Designing a nanobody against a fungal cytidine deaminase

The target is a cytidine deaminase from Agaricomycetes: MTLSSAERNSLIRAAFEAKDKTYSPYSHFPVGAALLALDGAIIQGCSVDNASYADTICAERVAIVKAVSDGITNFRGLAVTSNLFSAISPCGLCRQVLHEFCGPDMPILLVPGDYPSSDVKETTLGRLFPS

The binder is a nanobody that starts as: QVQLQESGGGLEQPGGSLRLSCATSGVSSIIIVTGWYRQAPGKQRELVATFYADGSTHYADFVEGRFTISRDNAKNTVYLQMNGLRPEDTAVYYCHAFVYDYDYYEPLEYWGQGTQVTVSS

The site consists mostly of target loops. The binder's CDR1 and CDR2 meet the target's S27, H28 and F29, while CDR3 reaches the target's Y53 and the stretch from S89 to R95. Residues are numbered sequentially along each chain, and every mutation is in the binder. Nothing here is measured: all structures and outcomes are computed. The parent sequence is always the best design so far.

What is the net effect on binding when the parent sequence becomes the Y52->V/E109->L variant? Result: a predicted net loss. In the parent, Y52 of CDR2 rests against the target's S27 and H28, and E109 of CDR3 against the target's Y53. The variant has no reliable placement. Valine may be too short to replace the ring, but either mutation could be responsible.

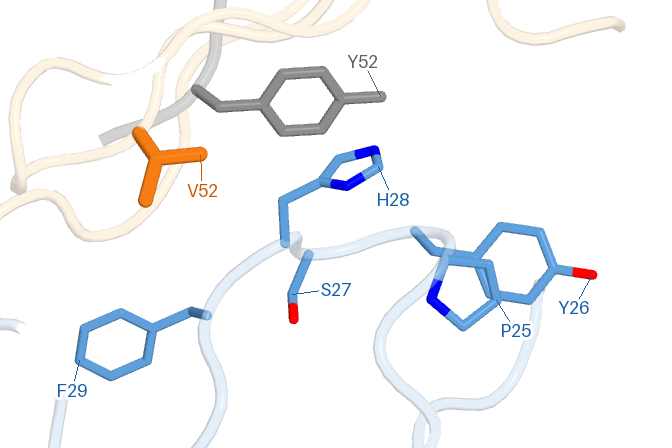
Y52->V beside target residues P25 to F29, with the old side chain gray, the new one orange and the target's residues blue. Dashes in these pictures mark polar contacts in a single prediction; the text goes by what most predictions agree on, which may be fewer bonds.

What's the likely effect of A53->S/D103->E? Result: likely a loss in binding. The binder's A53, in CDR2, has no stable contact, and D103, in CDR3, forms a backbone-to-backbone hydrogen bond with the target's G92. Glutamate could in principle keep that bond, so the contacts do not explain why the binding mode becomes uncertain.

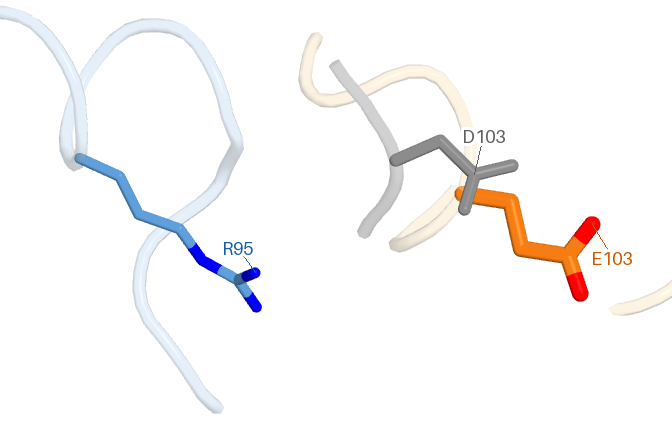
D103->E with the target's R95.

Would I30->R leave the binder holding the target any differently from the parent sequence? Result: yes, more weakly, according to the prediction. I30 in CDR1 lies against the target's L84, and with arginine no dependable complex emerges. A long, charged side chain is probably a poor partner for that leucine.

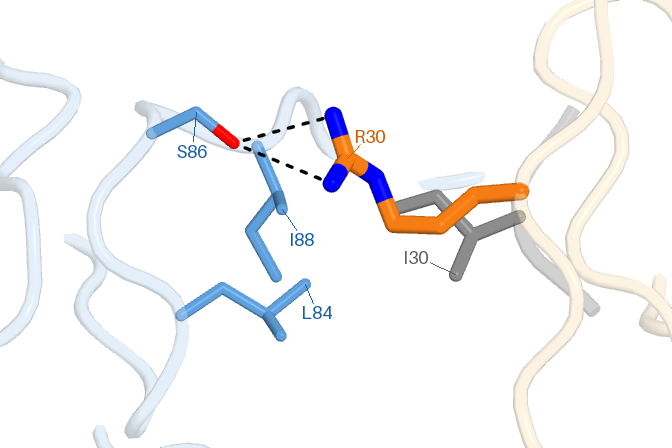
I30->R with the target's L84, S86 and I88.

Is the effect of D54->A/H96->I on affinity positive, negative, or null? Result: negative, as computed. D54 in CDR2 only grazes the target's H28, while H96 in CDR3 sits against the target's Y53. The variant cannot be placed with confidence. Losing either the carboxylate or the flat histidine ring might be the cause.

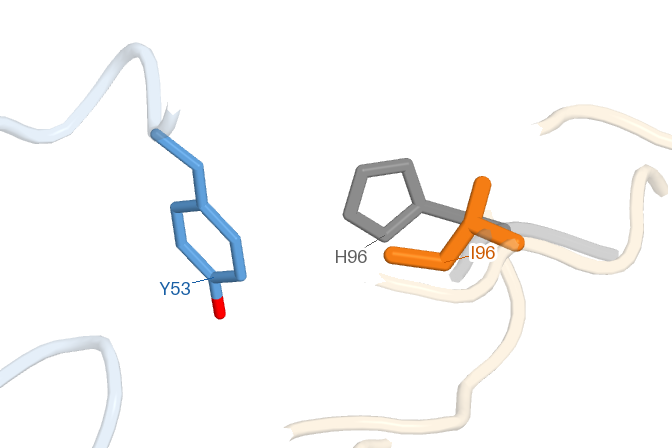
H96->I with the target's Y53.

How does binding change overall with H58->D/P107->Y? Result: a predicted net gain. In CDR3, P107 touches only the target's C91, whereas tyrosine reaches the target's F29 and C58 as well. In CDR2, H58 has no lasting contact, and aspartate just brushes the target's H28. The large ring plausibly fills space that proline leaves open, though the pair shares the credit. Both mutations enter the parent sequence.

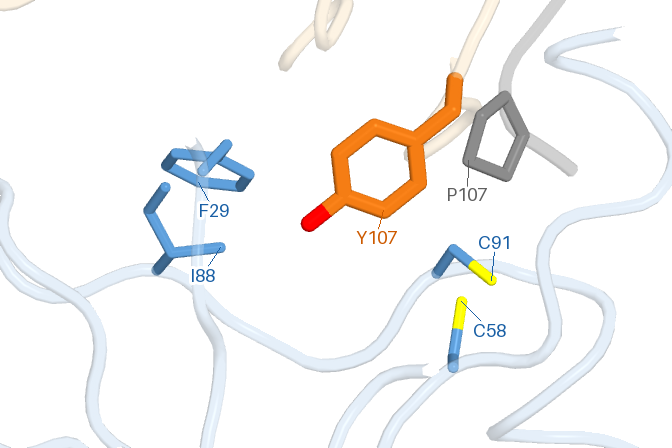
P107->Y with the target's F29, C58, I88 and C91.

What is V33->S/Y100->N likely to do? Result: likely weaken binding. V33 in CDR1 contacts the target's S27 and Y53, and serine keeps neither. Y100 in CDR3 lies on the target's I88 and C91 and hydrogen-bonds to the backbone of S89 and P90, while asparagine merely skims F29 and C91.

The binder also shifts. Its I30 picks up the target's F29, and its I32 and F98 pick up S27, but its Y105 loses G92 and R95, and its Y107 loses F29. The small polar replacements seem unable to preserve the original fit.

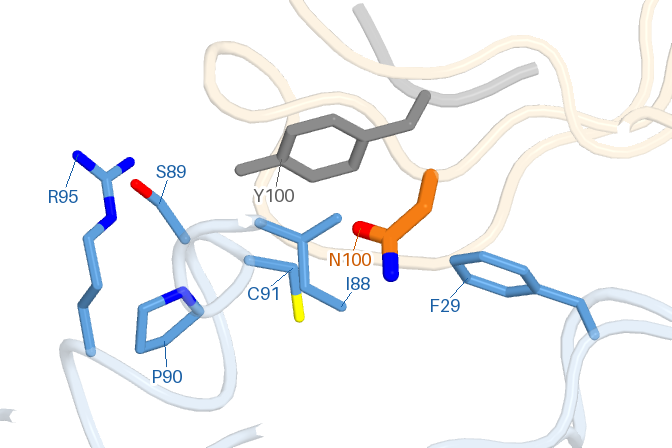
Y100->N with the target's F29, I88 to C91, and R95.

Would Y52->Q/H96->I bind any differently from the parent sequence? Result: yes, far more weakly in the prediction. Two rings go at once, one from the target's S27 and H28 and one from the target's Y53, and no trustworthy arrangement remains. Both positions have appeared in losing pairs before, which suggests that the rings matter without showing which matters more.

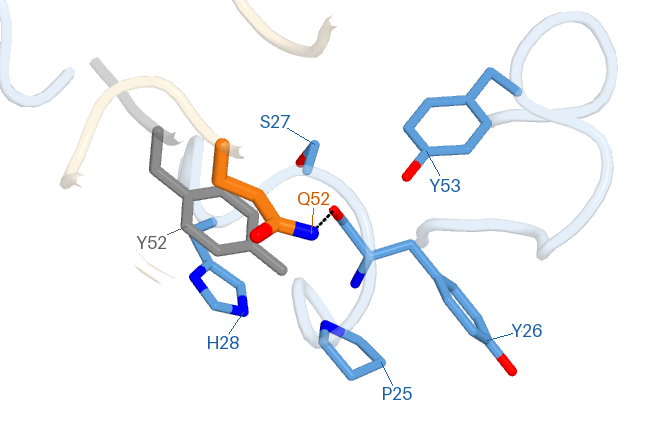
Y52->Q with the target's P25 to H28 and Y53.

Is the effect of Y102->L, in CDR3, positive, negative, or null? Result: positive for predicted affinity. Y102 touches the target's S89 and R95 in the starting design, but has no persistent contact in the current parent, and neither does leucine. The contacts therefore leave this gain unexplained. L102 is carried forward.

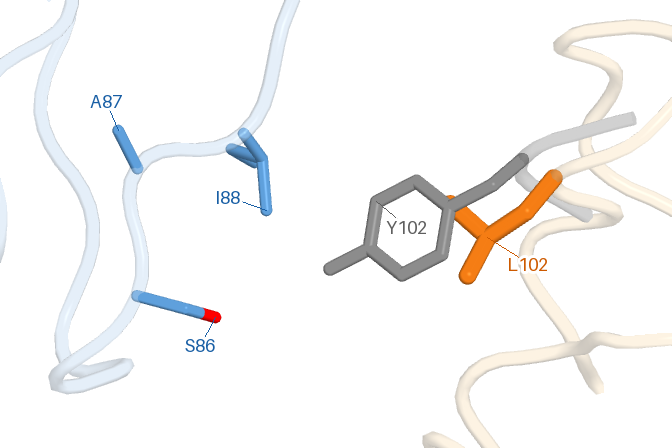
Y102->L with the target's S86, A87 and I88.

What is the net effect on binding of I30->Y? Result: a predicted net loss. Tyrosine still meets the target's L84, so keeping a contact is not enough. Taken with the arginine result, this suggests that the spot suits a compact aliphatic side chain better than a larger one with a polar tip.

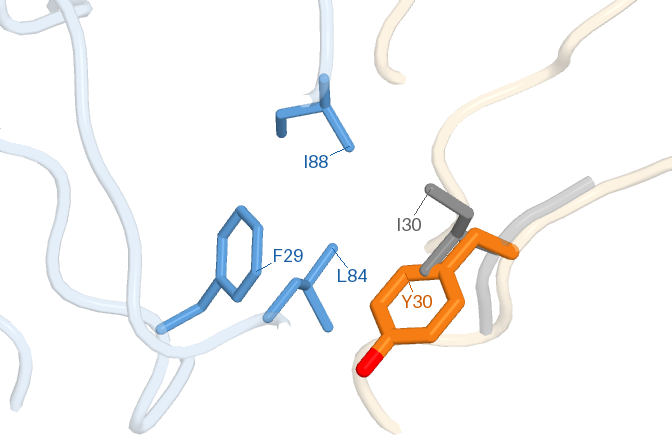
I30->Y with the target's F29, L84 and I88.

What's the likely effect of F98->V/E109->F? Result: likely a large loss in binding. Both CDR3 residues lean on the target's Y53 in the parent, and the variant finds no convincing position. Adding a ring at 109 apparently does not make up for removing one at 98, and it may do harm of its own.

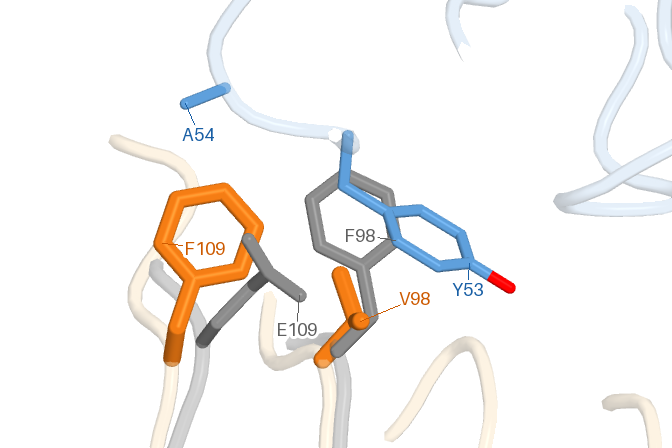
F98->V/E109->F with the target's Y53 and A54.

Would Y52->N/Y100->R change how the binder holds the target? Result: yes, it is predicted to bind far more weakly. Y52 covers the target's S27 and H28, while Y100 touches the target's C91 and hydrogen-bonds to the backbone of S89 and P90. Without them the placement is unreliable. Both replacements can form hydrogen bonds, but probably lack the shape that these rings supply.

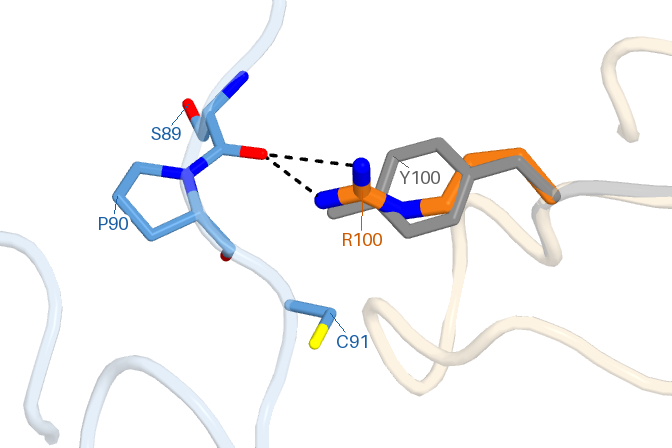
Y100->R with the target's S89, P90 and C91.

Is the effect of A53->I/E109->R on affinity positive, negative, or null? Result: strongly positive, as modelled. The binder's A53 makes no regular contact, but isoleucine reaches the target's F29, a natural hydrophobic partner. R109 keeps glutamate's contact with the target's Y53 and adds a hydrogen bond to the backbone of the target's S52. Arginine can donate to a backbone carbonyl, which a charged glutamate cannot.

Elsewhere, the binder's I32 gains the target's S27, and D54 now packs against and hydrogen-bonds to the target's H28, although V33 loses the target's Y53. Neither mutation is tested alone, and both join the parent sequence.

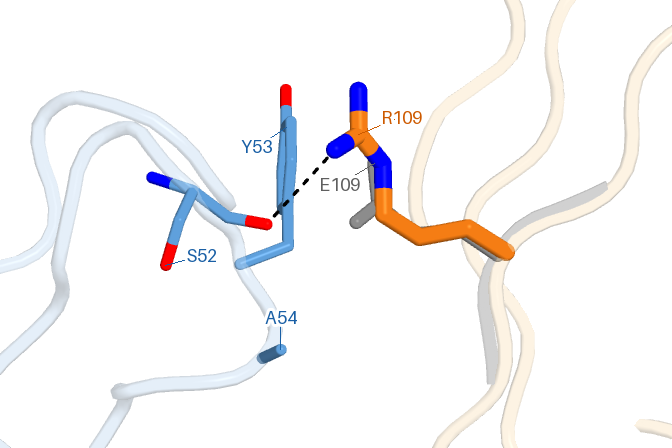
E109->R with the target's S52, Y53 and A54.

What is the overall effect on binding of I32->T/Y52->T? Result: a large predicted loss. I32 in CDR1 nestles against the target's S27 and F29, and Y52 against S27 and H28. With two threonines, the model cannot settle on a complex. Shrinking both side chains probably strips too much cover from this one target loop.

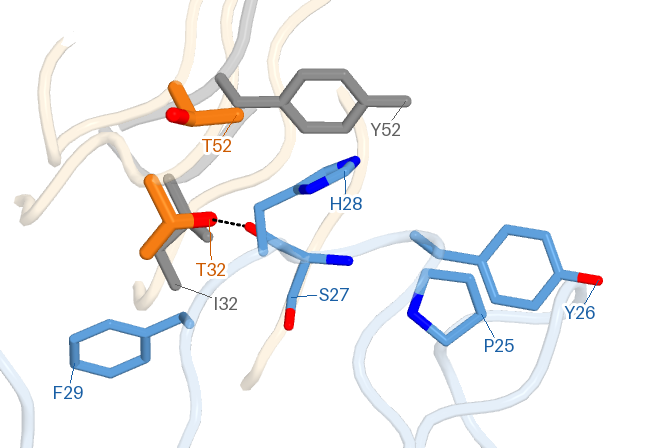
I32->T/Y52->T with the target's P25 to F29.

What's the likely effect of Y52->L alone? Result: likely a loss in binding. Leucine keeps the contacts with the target's S27 and H28, and the binder's V33 even regains the target's Y53. This design isolates position 52, and suggests that hydrophobic bulk can maintain the contacts while tyrosine's broad ring fits them better.

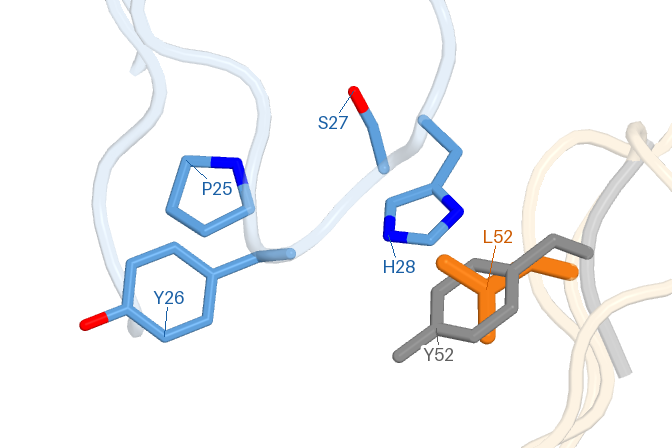
Y52->L with the target's P25 to H28.

Would Y107->Q bind the target any differently from the parent sequence? Result: yes, more weakly, by prediction. Y107 is seated against the target's C58 and C91, whereas glutamine makes only glancing contact with T56 and C58. A flexible amide seems a poor substitute for a ring against these cysteines, which supports a role for Y107 in the earlier gain.

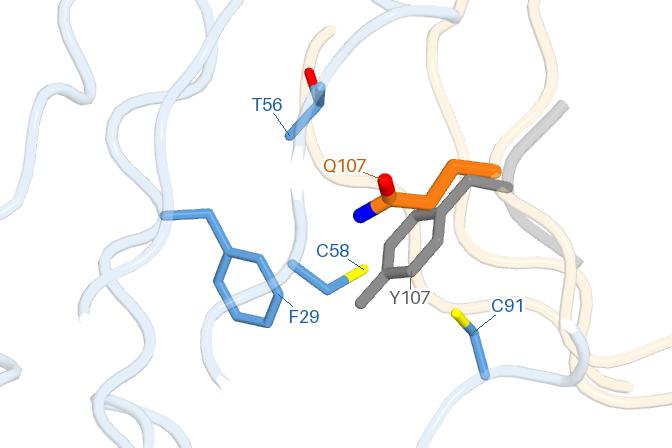
Y107->Q with the target's F29, T56, C58 and C91.

The best design overall carries A53->I/H58->D/Y102->L/P107->Y/E109->R. It has a confidently modelled interface and is predicted to bind far better than the starting nanobody: QVQLQESGGGLEQPGGSLRLSCATSGVSSIIIVTGWYRQAPGKQRELVATFYIDGSTDYADFVEGRFTISRDNAKNTVYLQMNGLRPEDTAVYYCHAFVYDLDYYEYLRYWGQGTQVTVSS

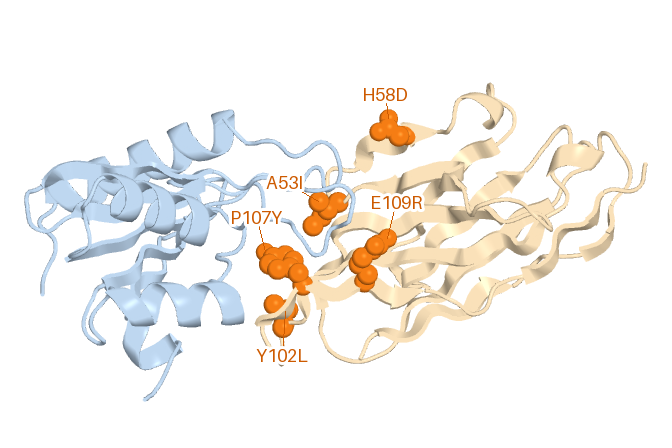
The whole final complex, with the target pale blue, the binder pale orange and the side chains that differ from the start as orange spheres.

What does this target want from a binder? At its S27 to F29 loop, the predictions favor tyrosine at binder position 52, with hydrophobic support from I32, V33 and I53 and hydrogen bonds from D54 and S56 to the target's H28. Around the target's C91, they favor tyrosines at 100, 105 and 107, with Y100 and Y105 also bonding to the target's backbone. At the target's Y53, they favor the rings of H96 and F98, together with an arginine at 109 that reaches the backbone of S52. They also prefer isoleucine at 30, against the target's L84, and leucine over tyrosine at 102, for reasons the contacts do not reveal.

Single mutations support the choices at 30, 52, 102 and 107, while the rest rely on paired mutations or modelled contacts. The predictions argue against trading interface rings for smaller or more polar side chains, and against arginine or tyrosine at position 30.